# Mutating a minibinder against a DUF393 protein

A tryptophan stood out on the target, a DUF393 domain-containing protein from a marine metagenome, because it offered the starting binder both a broad ring to lean on and a hydrogen bond.

Target sequence: MKPILIYDGNCGFCLYWINIWKNKTKDRVEYAPYQSVANQFPQISLDQFERSVQLVKPDGEITEGAKAVLQVLAYNPSLVWLLRTYQNCSLFAKVAEVTYYFVAKHRSTLSSVLRWFSKGKLKLDL

Starting 66-residue minibinder: DELKEALKIMFKIFDGHYKKHPNAKSYKENKYLKKEFEKAEKEGKSEKDFLKIAVALFHAPVEYAD

The two are predicted to dock like this:
Amino acid sequence: MKPILIYDGNCGFCLYWINIWKNKTKDRVEYAPYQSVANQFPQISLDQFERSVQLVKPDGEITEGAKAVLQVLAYNPSLVWLLRTYQNCSLFAKVAEVTYYFVAKHRSTLSSVLRWFSKGKLKLDL
Amino acid sequence: DELKEALKIMFKIFDGHYKKHPNAKSYKENKYLKKEFEKAEKEGKSEKDFLKIAVALFHAPVEYAD
Repeated sequence: MKPILIYDGNCGFCLYWINIWKNKTKDRVEYAPYQSVANQFPQISLDQFERSVQLVKPDGEITEGAKAVLQVLAYNPSLVWLLRTYQNCSLFAKVAEVTYYFVAKHRSTLSSVLRWFSKGKLKLDL
Repeated sequence: DELKEALKIMFKIFDGHYKKHPNAKSYKENKYLKKEFEKAEKEGKSEKDFLKIAVALFHAPVEYAD
């Protein structure tokens, strides 16, 4: 059984990130919009799905938010250090979760950042 | 303020990782973002601008991972 990351399929900002994560995790993680699979996960409320991504792991554990994102990314060995830092440094973990929260809250305001990233330029030509 | 101080710590953590596990694109981007942070701090930029730097800081290692 593979882990499944469940995301908001009607959120264009979210889809940008999901496509990047898919590229980095290949076939090791399943990705599904909650609009398609919510009935299969009655333990996760609609409000939870709308609020943040949900990761359902093979052992049945469910995580959300920045923790879920880093757990997904850790399926790429080059990115495991991010999850380990999250686990070993509470300040890093707090910053990661706060960053996720503000990004999710202000996603319409941050749409220009999406165009910046979609050009593949972390050099920040903006 | 709290975001600025957190970013200073995050830059130290990421710099430490790239010294031990070099990835040329990620390291270069991290150095660029550090300069942008220092410039934004000196110019008194808004919380929104620091949030953009935080997003970019977390995005760089993902984008340039093998």

That residue, Trp81, met Phe14, His17 and Tyr18 of the binder's first helix. Binder helix 2 reached the target's C-terminal loop, and helix 3 lay across a largely hydrophobic surface. All structures and binding outcomes here are predictions, with no affinity measurements behind them. Each round mutated the incumbent, the best binder so far, and mutations were carried forward only when predicted binding improved.

Round 1. Y18K and E29R together reduced predicted binding. The first removed an aromatic partner of the target's Trp81, and the second reversed a charge near the target's Leu122 and Leu124. The variant could not be placed reliably, and the two effects could not be separated.

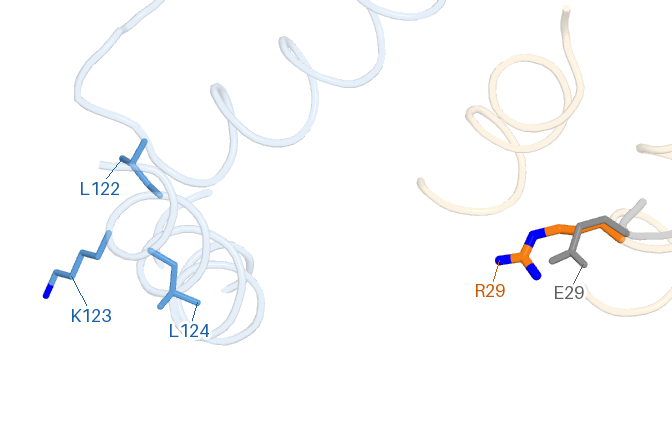
E29R is shown near target Leu122, Lys123 and Leu124, with the old side chain gray, the new one orange and target residues blue. In every panel, a dashed line is a polar contact in that particular model; some don't hold up in repeat predictions, and the text doesn't count them.

Round 2. I9V with M10V was predicted to diminish binding sharply. In helix 1, Ile9 had touched the target's Leu91, and Met10 the target's Phe92 and Val95. Both replacements were shorter, but no dependable model emerged to explain so large a loss.

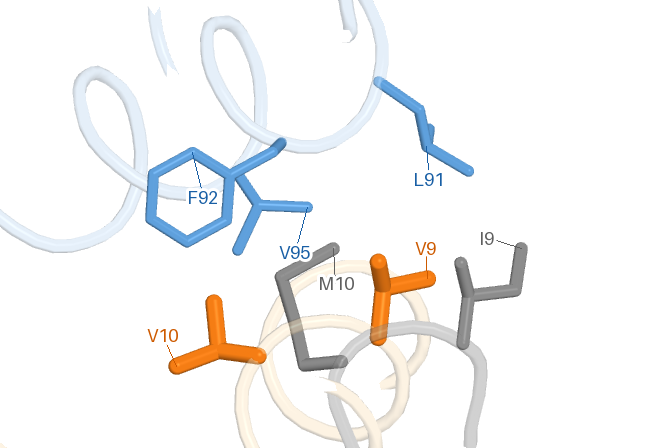
M10V and I9V are shown with target Leu91, Phe92 and Val95.

Round 3. F14V, L33V and D66S greatly reduced predicted binding. Binder Phe14 had nestled among target Trp81, Leu82 and Phe92, while Leu33 met target Leu124 and Asp66 made a backbone hydrogen bond with target Asn76. Losing the large ring was a plausible cause, though it was never tested alone and the new geometry was uncertain.

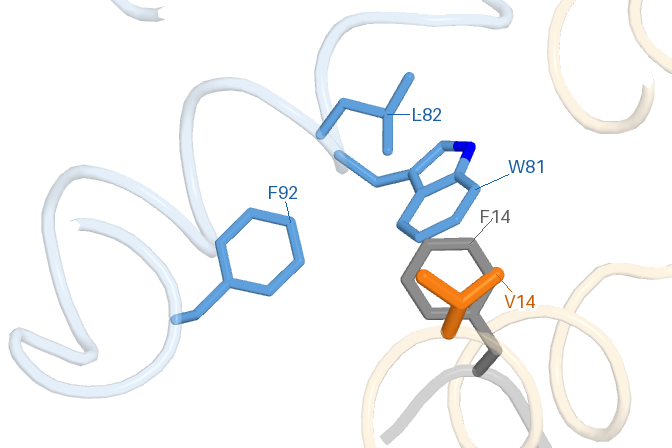
F14V is shown with target Trp81, Leu82 and Phe92.

Round 4. With E29H and V62P, predicted binding was reduced. Binder Glu29 had only grazed the target, whereas Val62 rested on target Leu73. Proline lacks the backbone NH used in helical hydrogen bonds and may have disturbed helix 3, but the model was too uncertain to tell.

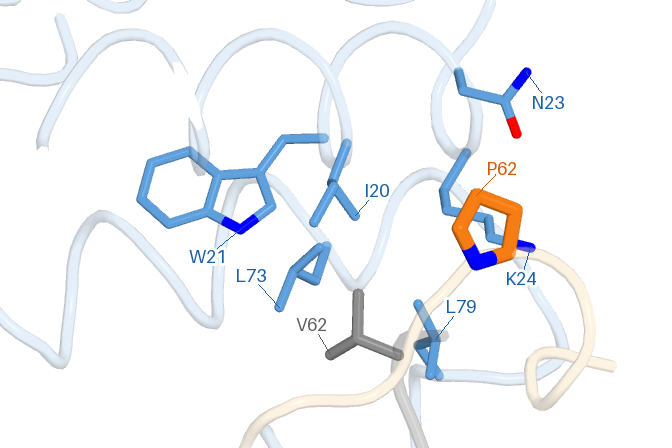
V62P is overlaid on the earlier pose, near target Trp21, Lys24 and Leu73.

Round 5. F58Y plus E63D was predicted to diminish binding. Binder Phe58 had lain against target Phe92 and Ala96, a nonpolar setting that might disfavor tyrosine's hydroxyl, and Glu63 had made a backbone hydrogen bond with target Lys24. The new contacts could not be established.

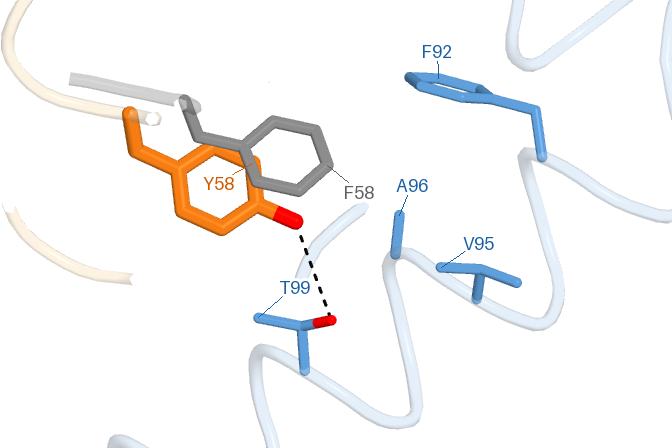
F58Y is shown with target Phe92, Val95, Ala96 and Thr99.

Round 6. E63D alone left predicted binding essentially unchanged. The backbone hydrogen bond with target Lys24 survived, although contacts with target Phe117 and Asn76 lapsed elsewhere. This pointed to F58Y as the likelier problem in round 5. The starting design remained the incumbent.

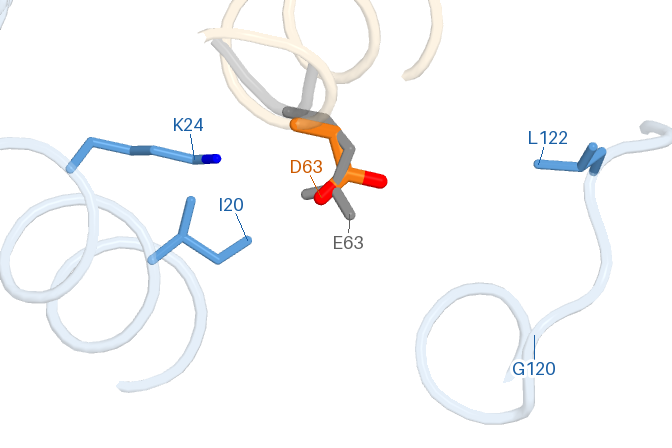
E63D is shown with target Ile20, Lys24 and Leu122.

Round 7. M10T, K52L and V62I improved predicted binding and were kept. Binder Thr10 held target Phe92 but let go of Val95, Leu52 met target Phe102 where lysine had met Val113, and Ile62 stayed on target Leu73. Elsewhere, helix 3 gained contacts with target Thr99 and Phe102 while helix 1 lost some. Better packing along helix 3 may have outweighed those losses, but no single mutation could be credited.

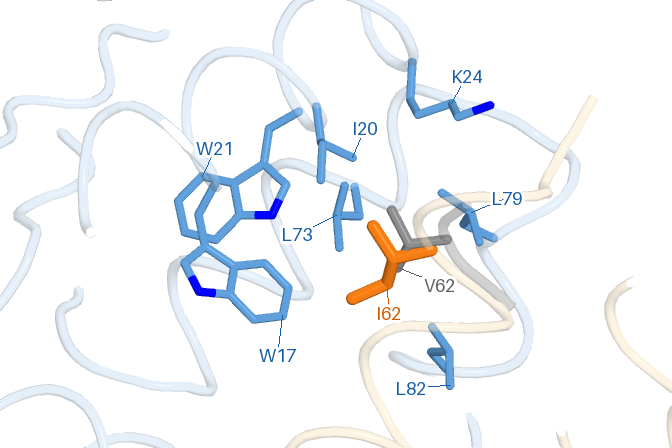
V62I is shown with target Trp21, Leu73 and Leu79.

Round 8. E47D was predicted to boost binding and joined the incumbent. Neither acid at this helix 3 position touched the target steadily, so direct contacts did not explain the gain. The effect may have been indirect, since binder Ala6 and Leu7 now met target Val95, and Ile9 regained target Leu91.

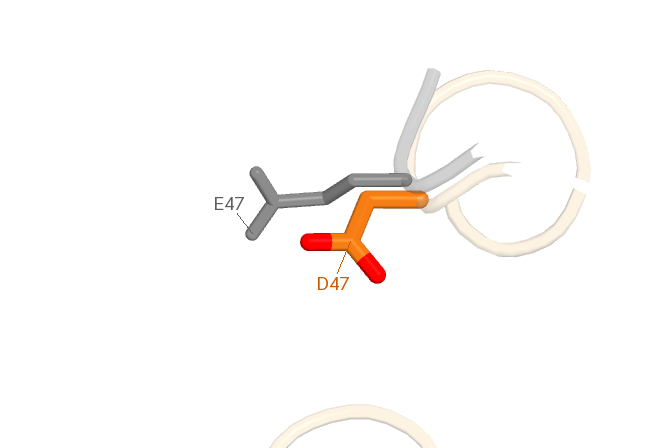
E47D is shown with no target residue close enough to draw.

Round 9. V55I and D66N improved predicted binding, giving a new incumbent. Binder Val55 had touched target Thr99 and Val103, and isoleucine also reached Phe102 and Phe117. Its extra carbon probably filled this hydrophobic hollow more fully. In the binder's tail, Asn66 preserved the backbone hydrogen bond with target Asn76.

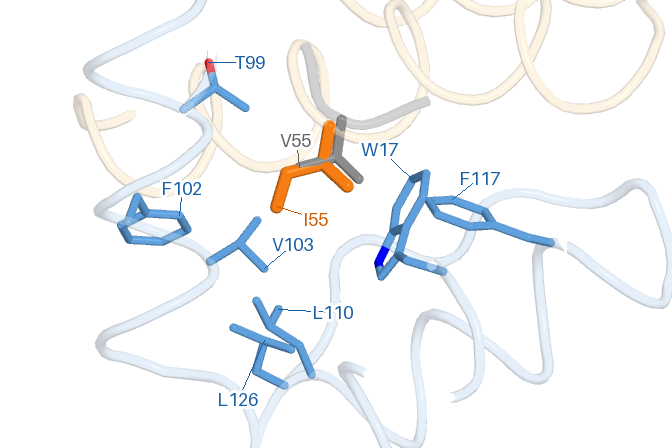
V55I is shown with target Thr99, Phe102, Val103 and Phe117.

Round 10. E2M reduced predicted binding. Methionine, at the start of helix 1, still touched target Leu91 but could not replace glutamate's salt bridge with target Lys94. That loss may have contributed, although contacts with target Leu122 and Leu126 also disappeared.

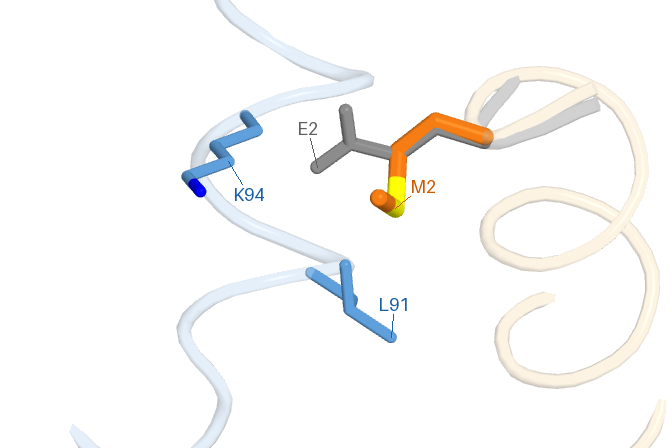
E2M is shown with target Leu91 and Lys94.

Round 11. After A6Y and E63I, predicted binding was greatly reduced. The binder's small Ala6 had fitted against target Leu91 and Val95, where tyrosine may have been too bulky. With no trustworthy placement, the fate of the backbone hydrogen bond between position 63 and target Lys24 was unknown.

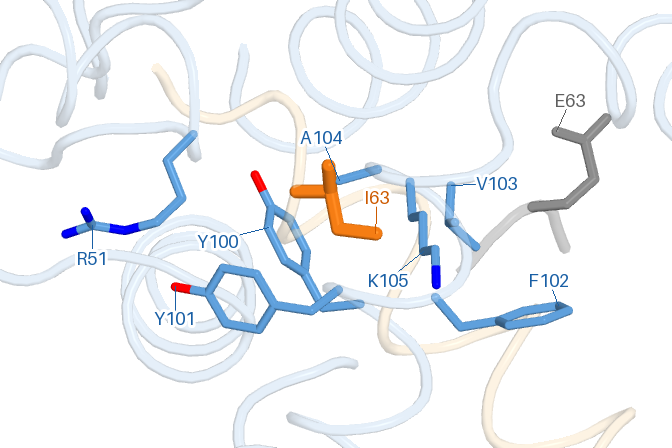
E63I is overlaid on the earlier pose, with target Arg51, Tyr100 and Phe102 among the residues drawn.

Round 12. L51S by itself was predicted to diminish binding severely. Leu51 in helix 3 had pressed against target Val98 and Phe102, whereas serine merely brushed Phe102, Val103 and His106. Helices 1 and 2 also lost contacts. A small polar side chain apparently could not cover this greasy patch.

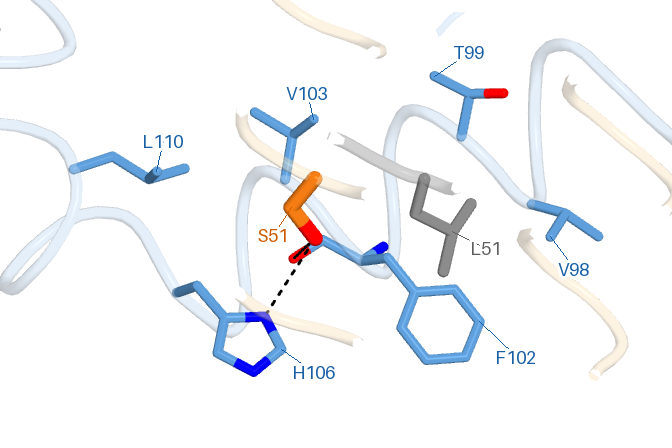
L51S is shown with target Val98, Phe102, Val103 and His106.

Round 13. D1S, E36T and E63Q improved predicted binding, and all were carried forward. Their own contacts changed little: Ser1 had no steady partner, Thr36 skimmed target Leu124 and Leu126, and Gln63 kept the backbone hydrogen bond with target Lys24. Elsewhere, binder Glu29, Ile53 and Ile55 gained target Leu122, Leu126 and Trp17, respectively. Either this packing or the removal of three negative charges might have helped.

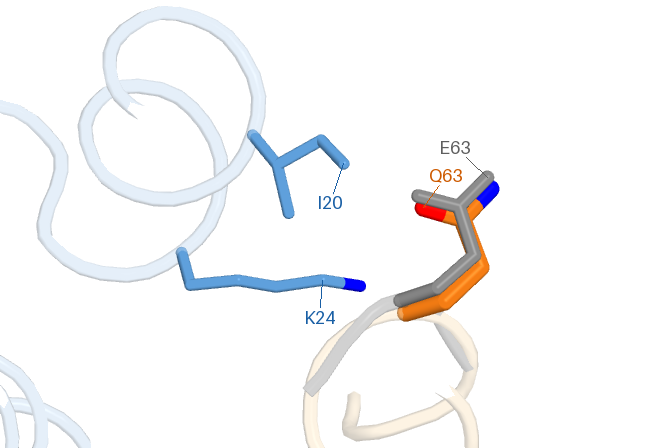
E63Q is shown with target Ile20 and Lys24.

Round 14. A24S with I55V reduced predicted binding. Position 24 in helix 2 made no lasting target contact before or after, while Val55 lost target Trp17 and kept its other partners. As in round 9, the longer isoleucine seemed to suit this hollow better.

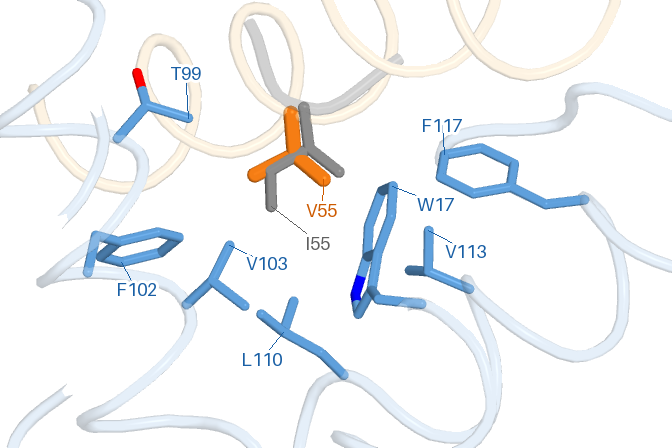
I55V is shown with target Trp17, Phe102, Val103 and Phe117.

Round 15. E2M, I9V and I55V left predicted binding about unchanged, so the incumbent stayed. The salt bridge with target Lys94 vanished, binder Val9 only grazed target Cys89 and Leu91, and Val55 again lost target Trp17. Binder Leu52 gained target Phe102, but it had also done so in round 14. The contacts did not explain this tolerance, which tempered the lessons of rounds 10 and 14.

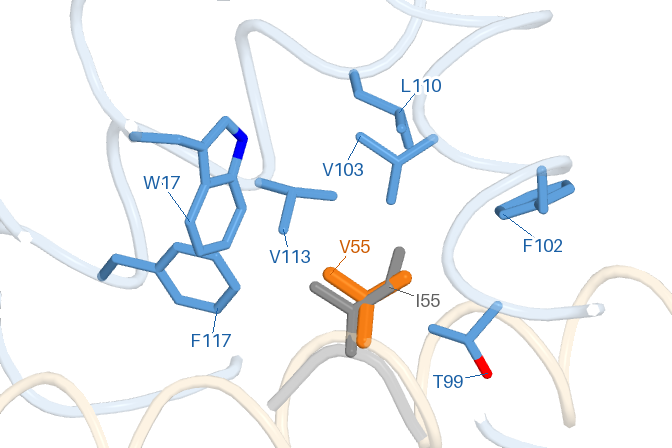
I55V is shown with target Trp17, Thr99, Phe102 and Phe117.

Round 16. I53T, A54N and I55V were predicted to diminish binding greatly. These helix 3 neighbors had contacted the target's Leu126, Thr99 and aromatic hollow, respectively. No reliable complex emerged. Since Val55 had been less damaging before, the two polar substitutions were the likelier cause.

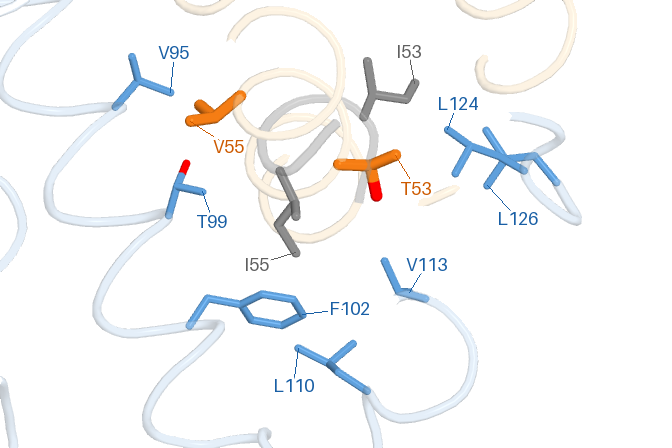
I55V and I53T are overlaid on the earlier pose, with target Thr99, Phe102 and Leu126.

Round 17. T36E and L51A sharply reduced predicted binding. Binder Glu36 gave up only a glancing contact with the target's C-terminal loop, while Ala51 retained target Phe102 but lost Val98. Read alongside round 12, this suggested that position 51 needed size as well as nonpolar character.

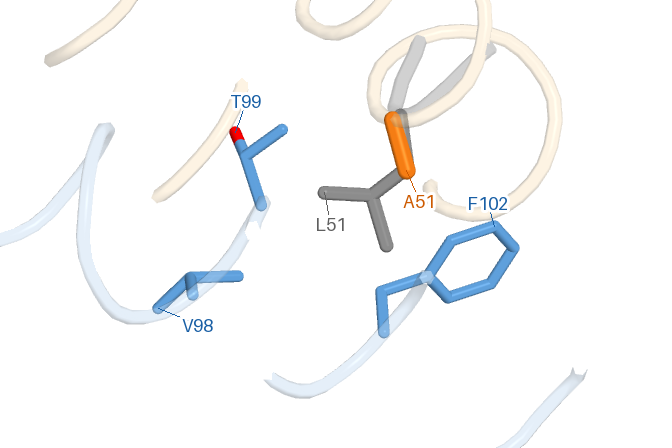
L51A is shown with target Val98, Thr99 and Phe102.

Round 18. With E2K, L33I and L51K, predicted binding was greatly reduced. The variant's placement was uncertain, but in the incumbent's geometry Lys2 would face the like-charged target Lys94, and Lys51 would bring charge to target Val98 and Phe102. Either seemed costlier than altering binder Leu33, which had scarcely touched the target.

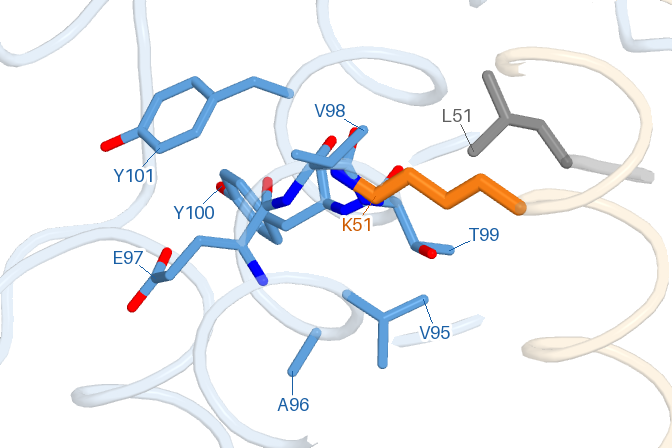
L51K is overlaid on the earlier pose, with target Val95, Val98 and Thr99.

Round 19. T10M and D49E left predicted binding effectively unchanged and were not kept. Binder Met10 added target Val95 to its Phe92 contact, while Glu49 touched target Leu126 more lightly than aspartate had. The salt bridge with target Lys94 was also lost, so gains and losses may have balanced.

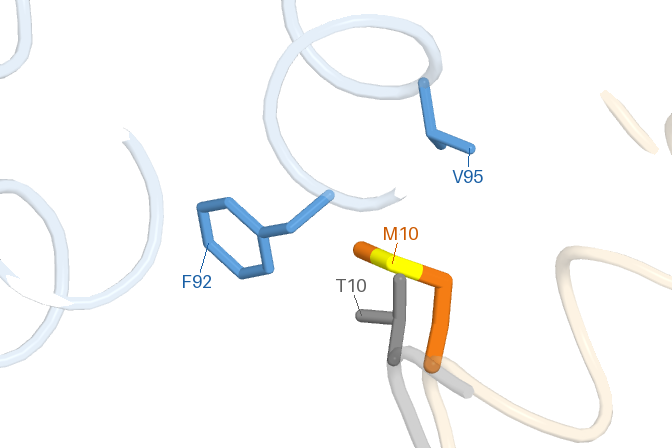
T10M is shown with target Phe92 and Val95.

The best design was the incumbent from round 13, with predicted binding greatly improved over the start. It carried D1S, M10T, E36T, E47D, K52L, V55I, V62I, E63Q and D66N.

Final sequence: SELKEALKITFKIFDGHYKKHPNAKSYKENKYLKKTFEKAEKEGKSDKDFLLIAIALFHAPIQYAN

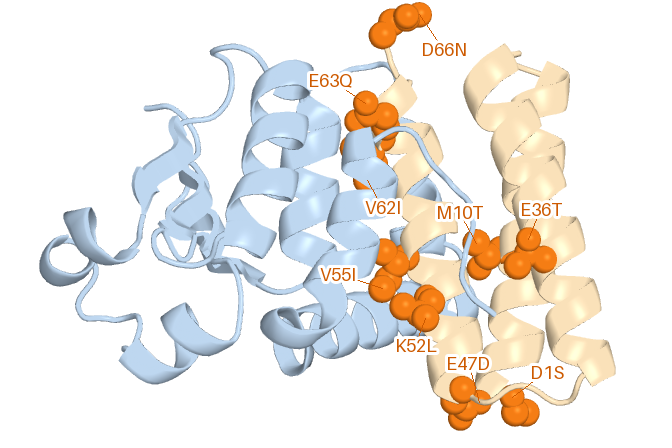
The final complex shows the target in pale blue and the binder in pale orange, with side chains that differ from the start as orange spheres.

Overall, the predictions favored a well-filled hydrophobic face on binder helix 3. The clearest case was Leu51 against target Val98 and Phe102. Less directly, they favored Ile55 among target Trp17, Phe102 and Phe117, Phe58 against target Phe92, and a branched aliphatic residue at position 62 against target Leu73. On helix 1, the favored designs kept Phe14 and His17 at target Trp81 and a small Ala6, while position 10 accepted threonine or methionine.

At the edges, binder Tyr32 hydrogen-bonded to the backbone of the target's C-terminal loop. Positions 63 and 66 accepted more than one polar side chain while keeping backbone hydrogen bonds with target Lys24 and Asn76, and the salt bridge from Glu2 to target Lys94 seemed helpful only in some settings. The predictions argued most firmly against shrinking binder Leu51. On the weaker evidence of combined mutations, they also disfavored shrinking Phe14, enlarging Ala6, putting proline at position 62, and adding polarity or charge at positions 51, 53, 54 and 58.